The site on this DUF3168 domain-containing protein from Sphingomonadaceae poses a problem of mixed chemistry. Its strands and loops present aromatic and aliphatic side chains, which are favorable to bury, alongside hydroxyls and carboxylates, which need water or a polar partner. The structures and outcomes described here come from a structural model and are plausible predictions, not measurements.

Target sequence: MRLGGGLARLVRQLSDRAGAQPIVEQLRSTPWHSITFSGARHDIVLRFAGDEAADHAAAMADGLDYAEFDLGAHILADIAIARQSTADDGSIIVTLEALILESD

Starting binder, a 73-residue minibinder: NEEEEEELEELRELLEALMAIIKRMIEALSKQKASSEEERRRRKRMLKKLVAMQMMVEYMYMMVEEALEELEQ

Predicted structure:
Amino acid sequence: MRLGGGLARLVRQLSDRAGAQPIVEQLRSTPWHSITFSGARHDIVLRFAGDEAADHAAAMADGLDYAEFDLGAHILADIAIARQSTADDGSIIVTLEALILESD
Amino acid sequence: NEEEEEELEELRELLEALMAIIKRMIEALSKQKASSEEERRRRKRMLKKLVAMQMMVEYMYMMVEEALEELEQ
């Protein structure tokens, strides 16, 4: 599977914030174009398993609205948690939405 | 009418200039190094506002383009 450079960096840095490697259950990218920018809107579904899943999800989410990510030449225009749920096995499933723009 | 068309063309030019300025501000802000948590919060808030503003200006630009197309038909 080929991940865009910005998306791959974002997912790795989200994992670093969580302090654990989540299961990446879904990556859905929709090309996004405007008059002035090219980029993509991403839906990212992560699963945290194990006894500390809630702690890892909370660590990832803490300060997310102002977190800085190094996406190289890409710009993180927005990122938000769209929903979070707990699966029957105790896993925490987090759905994030991000807008990543290409920089000239 | 010709006066209306000229006014729309002038507005289009202004919107193009504004989109270029906002784009440069977004790019510069995204590369700015923040030295504190407070600065990071301000920068992120400003970045979100600039992107939203860019989308509004682009919407206005598209409306002007559509109006010009109708006058030219």

The binder meets the site with two helices. From helix 1, Met19, Lys23 and Ile26 lie against the target loop that carries Ile35, Thr36 and Phe37, and from helix 2, Gln54 and Glu58 hydrogen bond to the same loop. The early turns of helix 2 face the target's Tyr66 and Glu68. Each variant is compared with the reference, the best design so far, which is initially this starting binder.

Q54E, in helix 2, has no predicted effect on binding. Glutamate keeps the glutamine's hydrogen bond and contact with the target's Thr36, whose hydroxyl can partner either side chain. The binder's Glu58 loses its hydrogen bonds to Thr36, while helix 1 gains some contact with Thr36 and Phe37. These shifts may cancel, and the reference is unchanged.

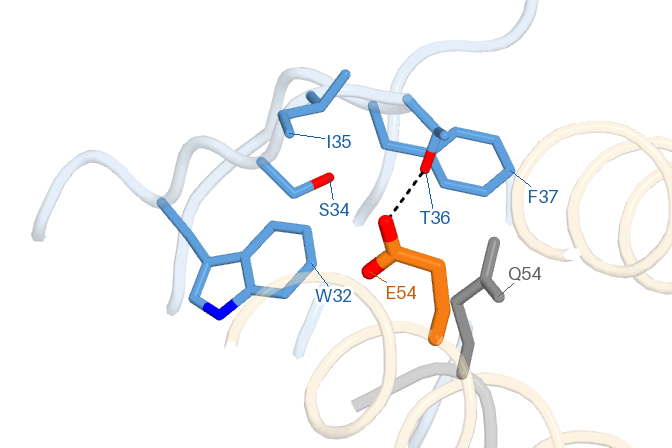
Q54E beside target Trp32 and Ser34 through Phe37, with the old side chain in gray, the new one in orange and the target's residues in blue. Throughout, dashed lines are the polar contacts of just the one model drawn; the text goes by what most predictions agree on, which may be fewer bonds.

The R40L variant's engagement with the target likely remains steady. Arg40, early in helix 2, rests against the target's Glu68, and leucine touches both Glu68 and Tyr66. The arginine forms no salt bridge here, which may explain why its charge is dispensable. The substitution is not kept.

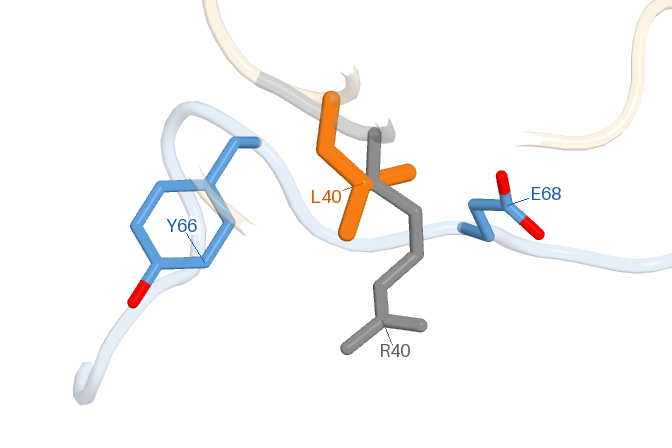
R40L with target Tyr66 and Glu68.

Within the binder, the K31R/R43Q/E58I change decreases its predicted affinity for the target. The variant cannot be placed reliably, so its contacts are unknown. In the reference, Lys31 of helix 1 has no lasting contact, Arg43 of helix 2 forms a salt bridge with the target's Glu68, and Glu58 hydrogen bonds to the target's Ser34, Ile35 and Thr36. Glutamine lacks the charge and isoleucine lacks the polar atoms for those roles. Either loss could matter, and all three substitutions are dropped.

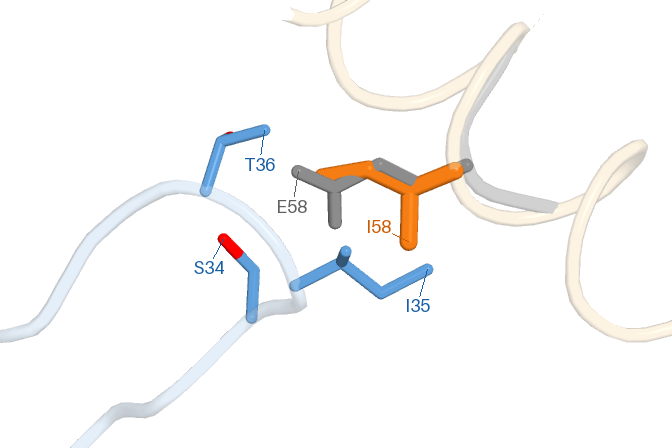
E58I with target Ser34, Ile35 and Thr36, the variant laid onto the reference's pose.

For K48R, in helix 2, the prediction is neutral. Arginine preserves the lysine's salt bridge to the target's Asp78 and also reaches the backbone of Asp65. The added hydrogen bond brings no evident benefit, perhaps because it competes with water, and Lys48 stays.

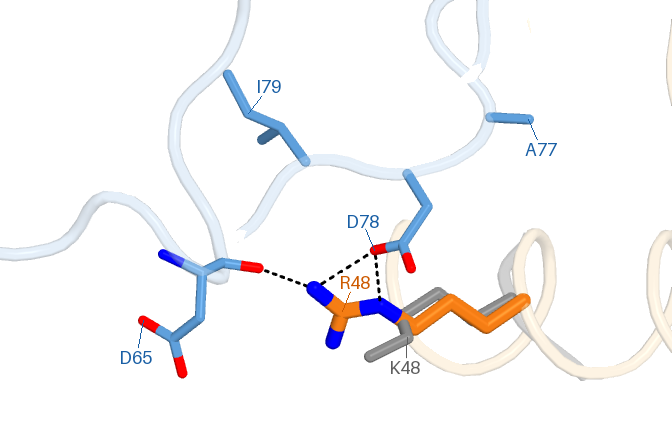
K48R with target Asp65, Ala77, Asp78 and Ile79.

The K44Y variant likely holds the target about as well as the reference does. At this helix 2 position, lysine lies against the target's Tyr66 and Glu68, whereas tyrosine lies against Asp65 and Tyr66. The binder's Glu37 loses its hydrogen bond to Tyr66, and contact with the target's Phe37 passes from Lys23 to Gln54. The ring seems to rearrange contacts without improving them, and it is not adopted.

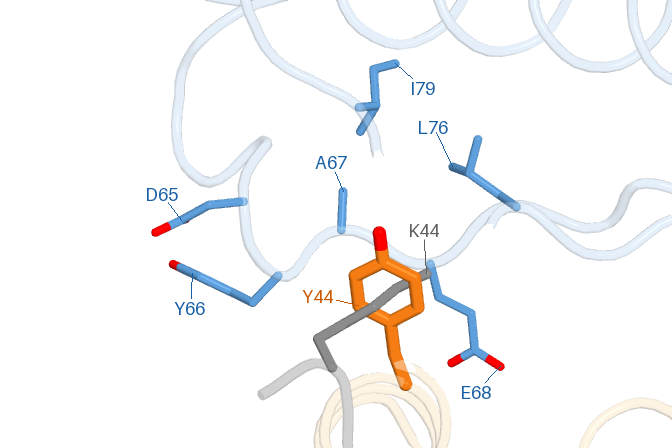
K44Y with target Asp65 through Glu68, Leu76 and Ile79.

The K33R/E37D/R40K change increases the binder's predicted affinity. Lys33, in the loop between the helices, has no persistent contact, but arginine there lies along the target's Glu68, forms a salt bridge with it and hydrogen bonds to the backbone of Phe69. In helix 2, the shorter Asp37 still touches the target's Tyr66 but loses the hydrogen bond to it, and Lys40 adds Tyr66 to the existing Glu68 contact. A guanidinium suits this acidic loop, so Arg33 is a plausible source of the gain, though no variant isolates it. All three substitutions enter the new reference.

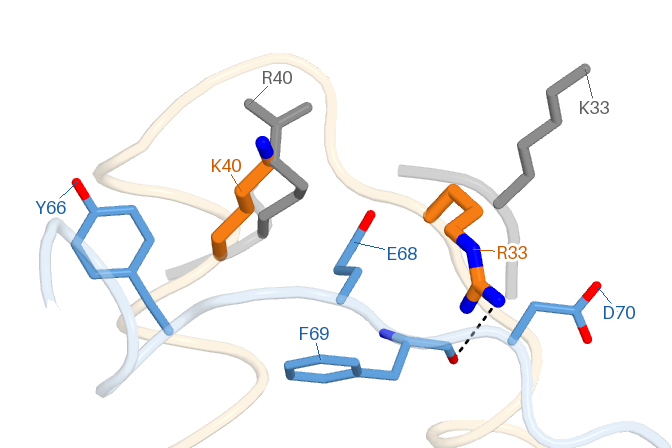
R40K and K33R with target Tyr66, Glu68, Phe69 and Asp70.

K44L, in helix 2, is predicted to be unfavorable. Leucine touches the target's Tyr66 just as lysine does, and the losses appear nearby. The binder's Arg33 gives up its hydrogen bond to the Phe69 backbone, the backbone of Ala34 loses its bond to Glu68, and Lys40 leaves Tyr66. Tyrosine is tolerated here in the earlier background, so positive charge may matter less than a long side chain with a polar tip. Lys44 is retained.

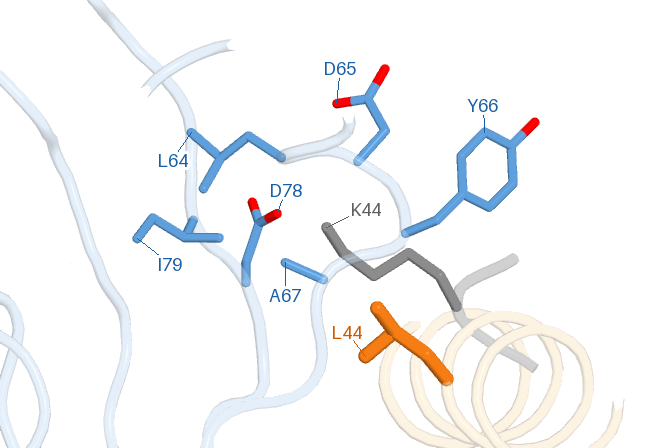
K44L with target Leu64 through Ala67, Asp78 and Ile79.

The Q54L variant's engagement with the target likely intensifies. Leucine gives up the helix 2 glutamine's hydrogen bond to the target's Thr36 but lies against both Thr36 and Phe37. The binder's Glu27 also gains contact with Phe37 and Lys44 with Asp65, while the salt bridge from Lys48 to Asp78 is lost. Since glutamine and glutamate perform alike, the inference is that covering the threonine and the neighboring ring is worth more than a hydrogen bond from this position. This variant becomes the reference.

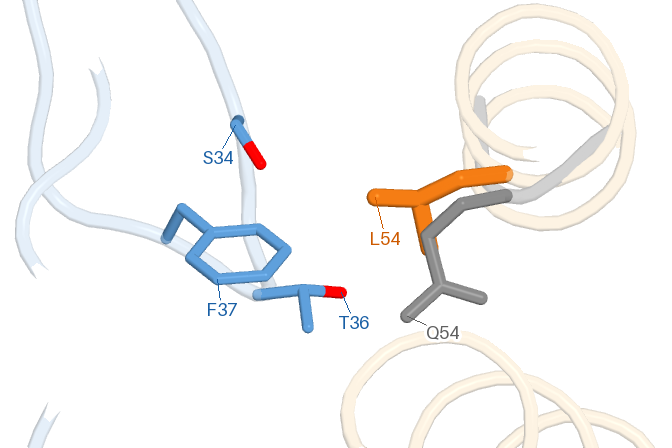
Q54L with target Ser34, Thr36 and Phe37.

Within the binder, the V51F change greatly increases its predicted affinity. Valine, in the middle of helix 2, touches only the target's Trp32. Phenylalanine instead reaches Phe37, Ala77 and Leu101, apparently filling a hydrophobic hollow between the loop and the strands that valine is too short to occupy. The binder's Leu47 loses contact with Ala77, but Met19 and Lys23 gain interactions with Thr36, and Arg33 gains contact with Glu68. Phe51 is carried forward in the new reference.

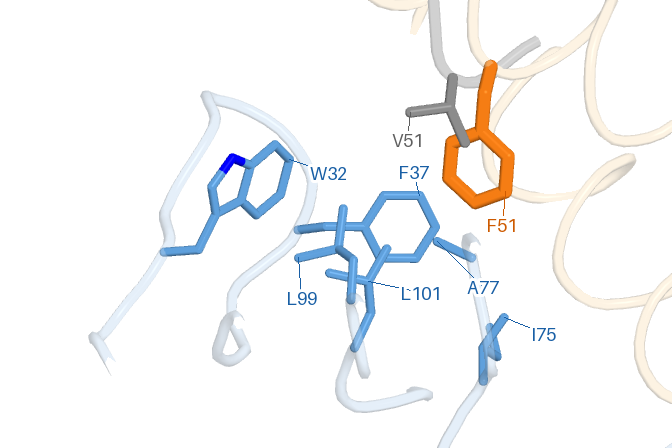
V51F with target Trp32, Phe37, Ile75, Ala77, Leu99 and Leu101.

M19F/E27N/L54S is predicted to be strongly unfavorable. In helix 1, Phe19 keeps the methionine's contact with the target's Ile35 but not with Thr36. Asn27 removes a negative charge near the target's Asp104, yet it only grazes the surface where glutamate touches Phe37 and hydrogen bonds to the Asp104 backbone. In helix 2, Ser54 hydrogen bonds to Thr36 but loses the leucine's nonpolar contacts, and Glu58 loses part of its hydrogen bonding. Thinner cover around Thr36 and Phe37 is a likely cause, but it cannot be assigned to one substitution, and none is kept.

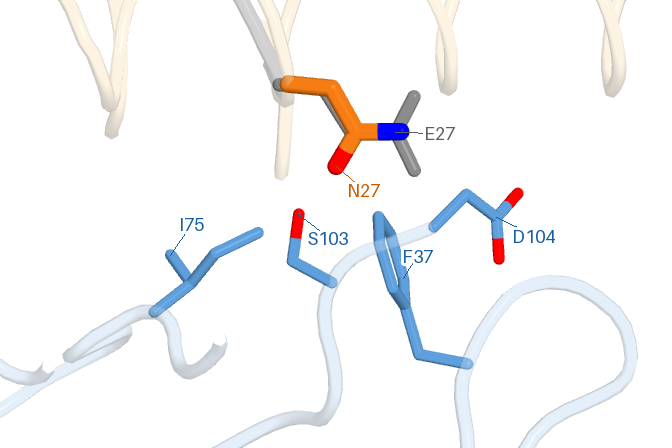
E27N with target Phe37, Ile75, Ser103 and Asp104.

The E58S variant's hold on the target likely fades sharply. From late in helix 2, glutamate hydrogen bonds to the target's Ser34 and Thr36 and to the backbone of Ile35 and Thr36, while serine merely brushes Ile35. It is probably too short to reach the loop's polar groups, and it lacks a carboxylate that can accept several bonds at once. The Q54E variant tolerates losing the Thr36 bonds alone, so the cost here seems to come from losing the whole anchor. Glu58 stays.

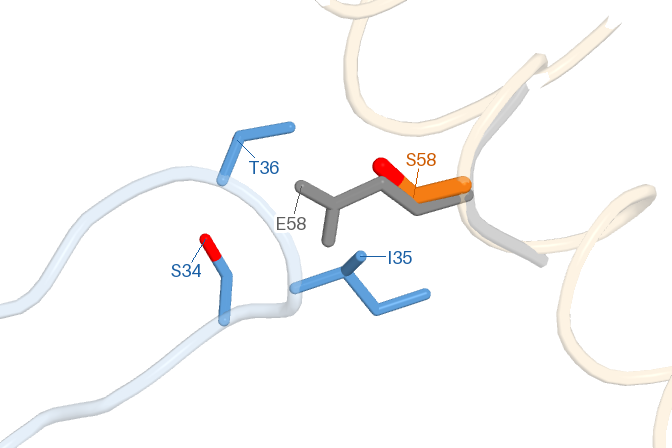
E58S with target Ser34, Ile35 and Thr36.

The R41K change, in helix 2, does not appreciably alter predicted affinity. Lysine keeps the arginine's contact with the target's Tyr66 but not the hydrogen bond, which suggests that the bond contributes little. The reference keeps Arg41.

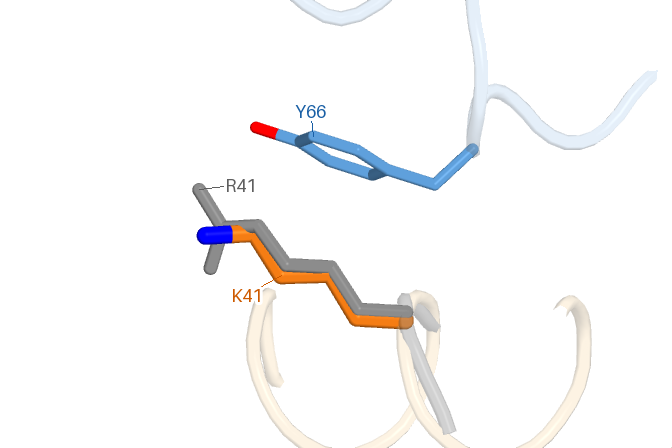
R41K with target Tyr66.

For D37L/K40W/L54N, all in helix 2, the prediction is markedly unfavorable. Leu37 and Trp40 both lose their predecessors' contact with the target's Tyr66, although Trp40 still touches Glu68. Asn54 touches and hydrogen bonds to Thr36 but does not reach Phe37. The binder's Arg33 also lets go of Glu68 and Phe69, and Met19 leaves Thr36. The result fits a preference for leucine at position 54, but both ends of the interface suffer and their shares cannot be separated. The variant is set aside.

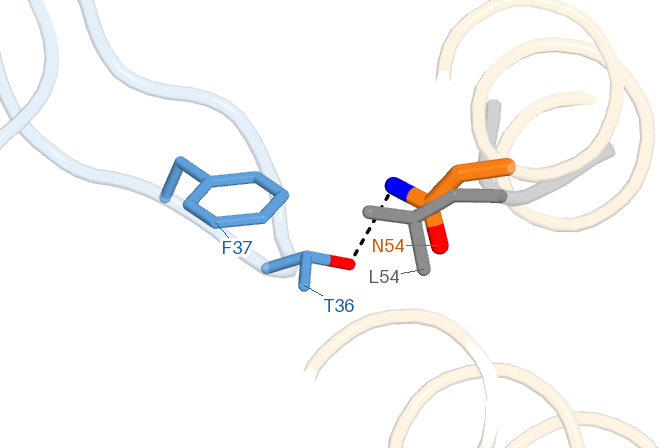
L54N with target Thr36 and Phe37.

The E13G variant's engagement with the target likely stays level. Neither residue at this helix 1 position makes a lasting target contact, and the contacts do not explain why the binder's distant Lys44 leaves the target's Asp65. Glycine generally destabilizes helices, though no penalty shows here. It is not adopted.

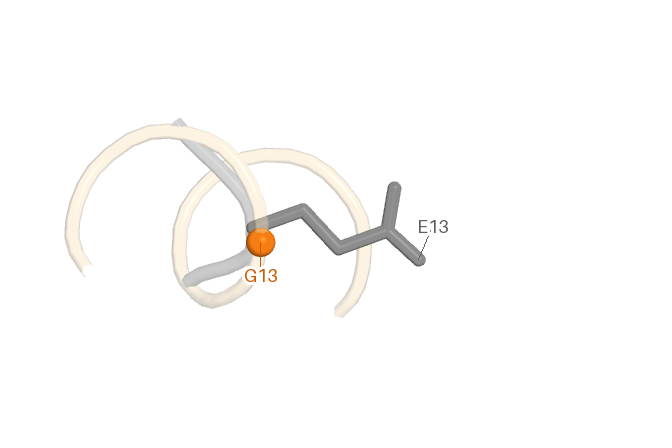
E13G, with no target residue close enough to be drawn.

The A34V change, in the binder's loop, leaves predicted affinity about where it is. This residue hydrogen bonds to the target's Glu68 through its backbone, which valine does as well as alanine. The binder's Arg43 loses some contact with Glu68 at no apparent cost, and Ala34 remains.

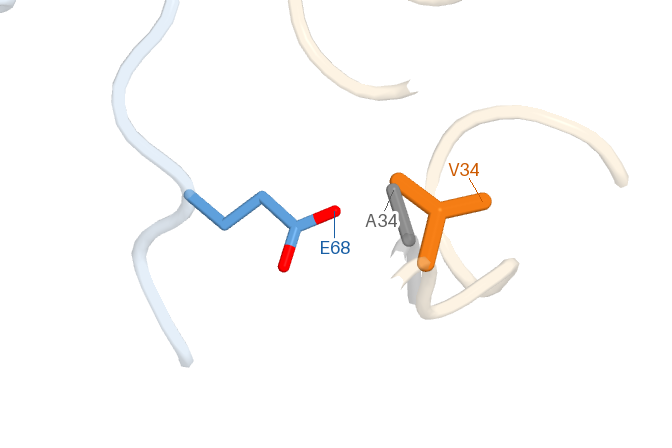
A34V with target Glu68.

L14T, in helix 1, has no predicted effect on binding. Neither leucine nor threonine engages the target consistently, which probably accounts for the tolerance. The binder's Lys44 again loses contact with the target's Asp65, suggesting that this contact is marginal. The reference is unchanged.

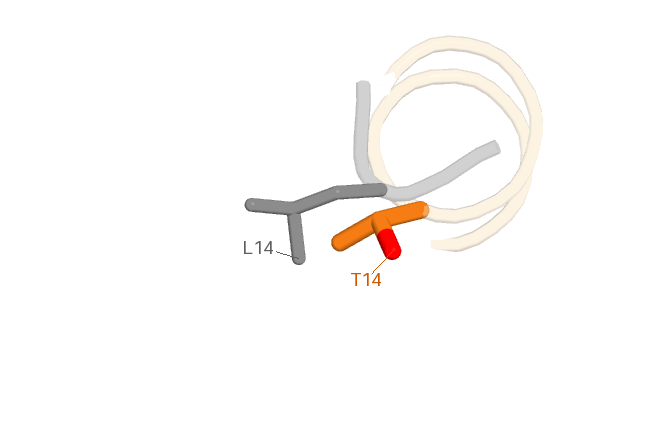
L14T, with no target residue close enough to be drawn.

The best design overall is the reference established by V51F, which carries K33R/E37D/R40K/V51F/Q54L. It has a confidently modelled interface and is predicted to bind far better than the starting binder.

Final binder: NEEEEEELEELRELLEALMAIIKRMIEALSKQRASSDEEKRRRKRMLKKLFAMLMMVEYMYMMVEEALEELEQ

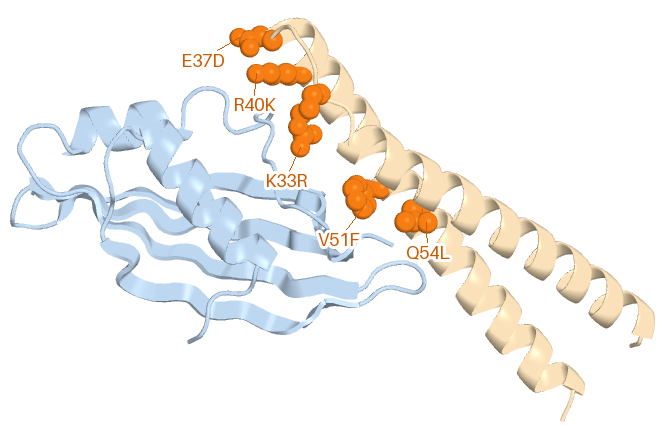
The whole final complex, with the target in pale blue, the binder in pale orange and the side chains that differ from the start as orange spheres.

For this target, the predictions favor a hydrophobic center with polar anchors on either side. Binder position 51 does best with a large nonpolar side chain, here phenylalanine, reaching the target's Phe37, Ala77 and Leu101, and position 54 with a leucine over Thr36 and Phe37. Position 58 favors a glutamate, long enough to hydrogen bond along the target's Ser34 to Thr36. At the target's Tyr66 to Phe69, the favored arrangement is Arg33, Asp37 and Lys40, supported only as a set, with a long, polar-tipped residue at position 44.

The predictions argue against serine at position 58 and leucine at position 44, and, less firmly because those variants carry other substitutions, against isoleucine at 58 and serine or asparagine at 54. Gaining or losing a hydrogen bond at position 41 or 48 changes little, as do the substitutions tried at 13, 14 and 34. The clearest predicted gains come from covering the nonpolar surface around the target's Phe37 while keeping the binder's Glu58 in place.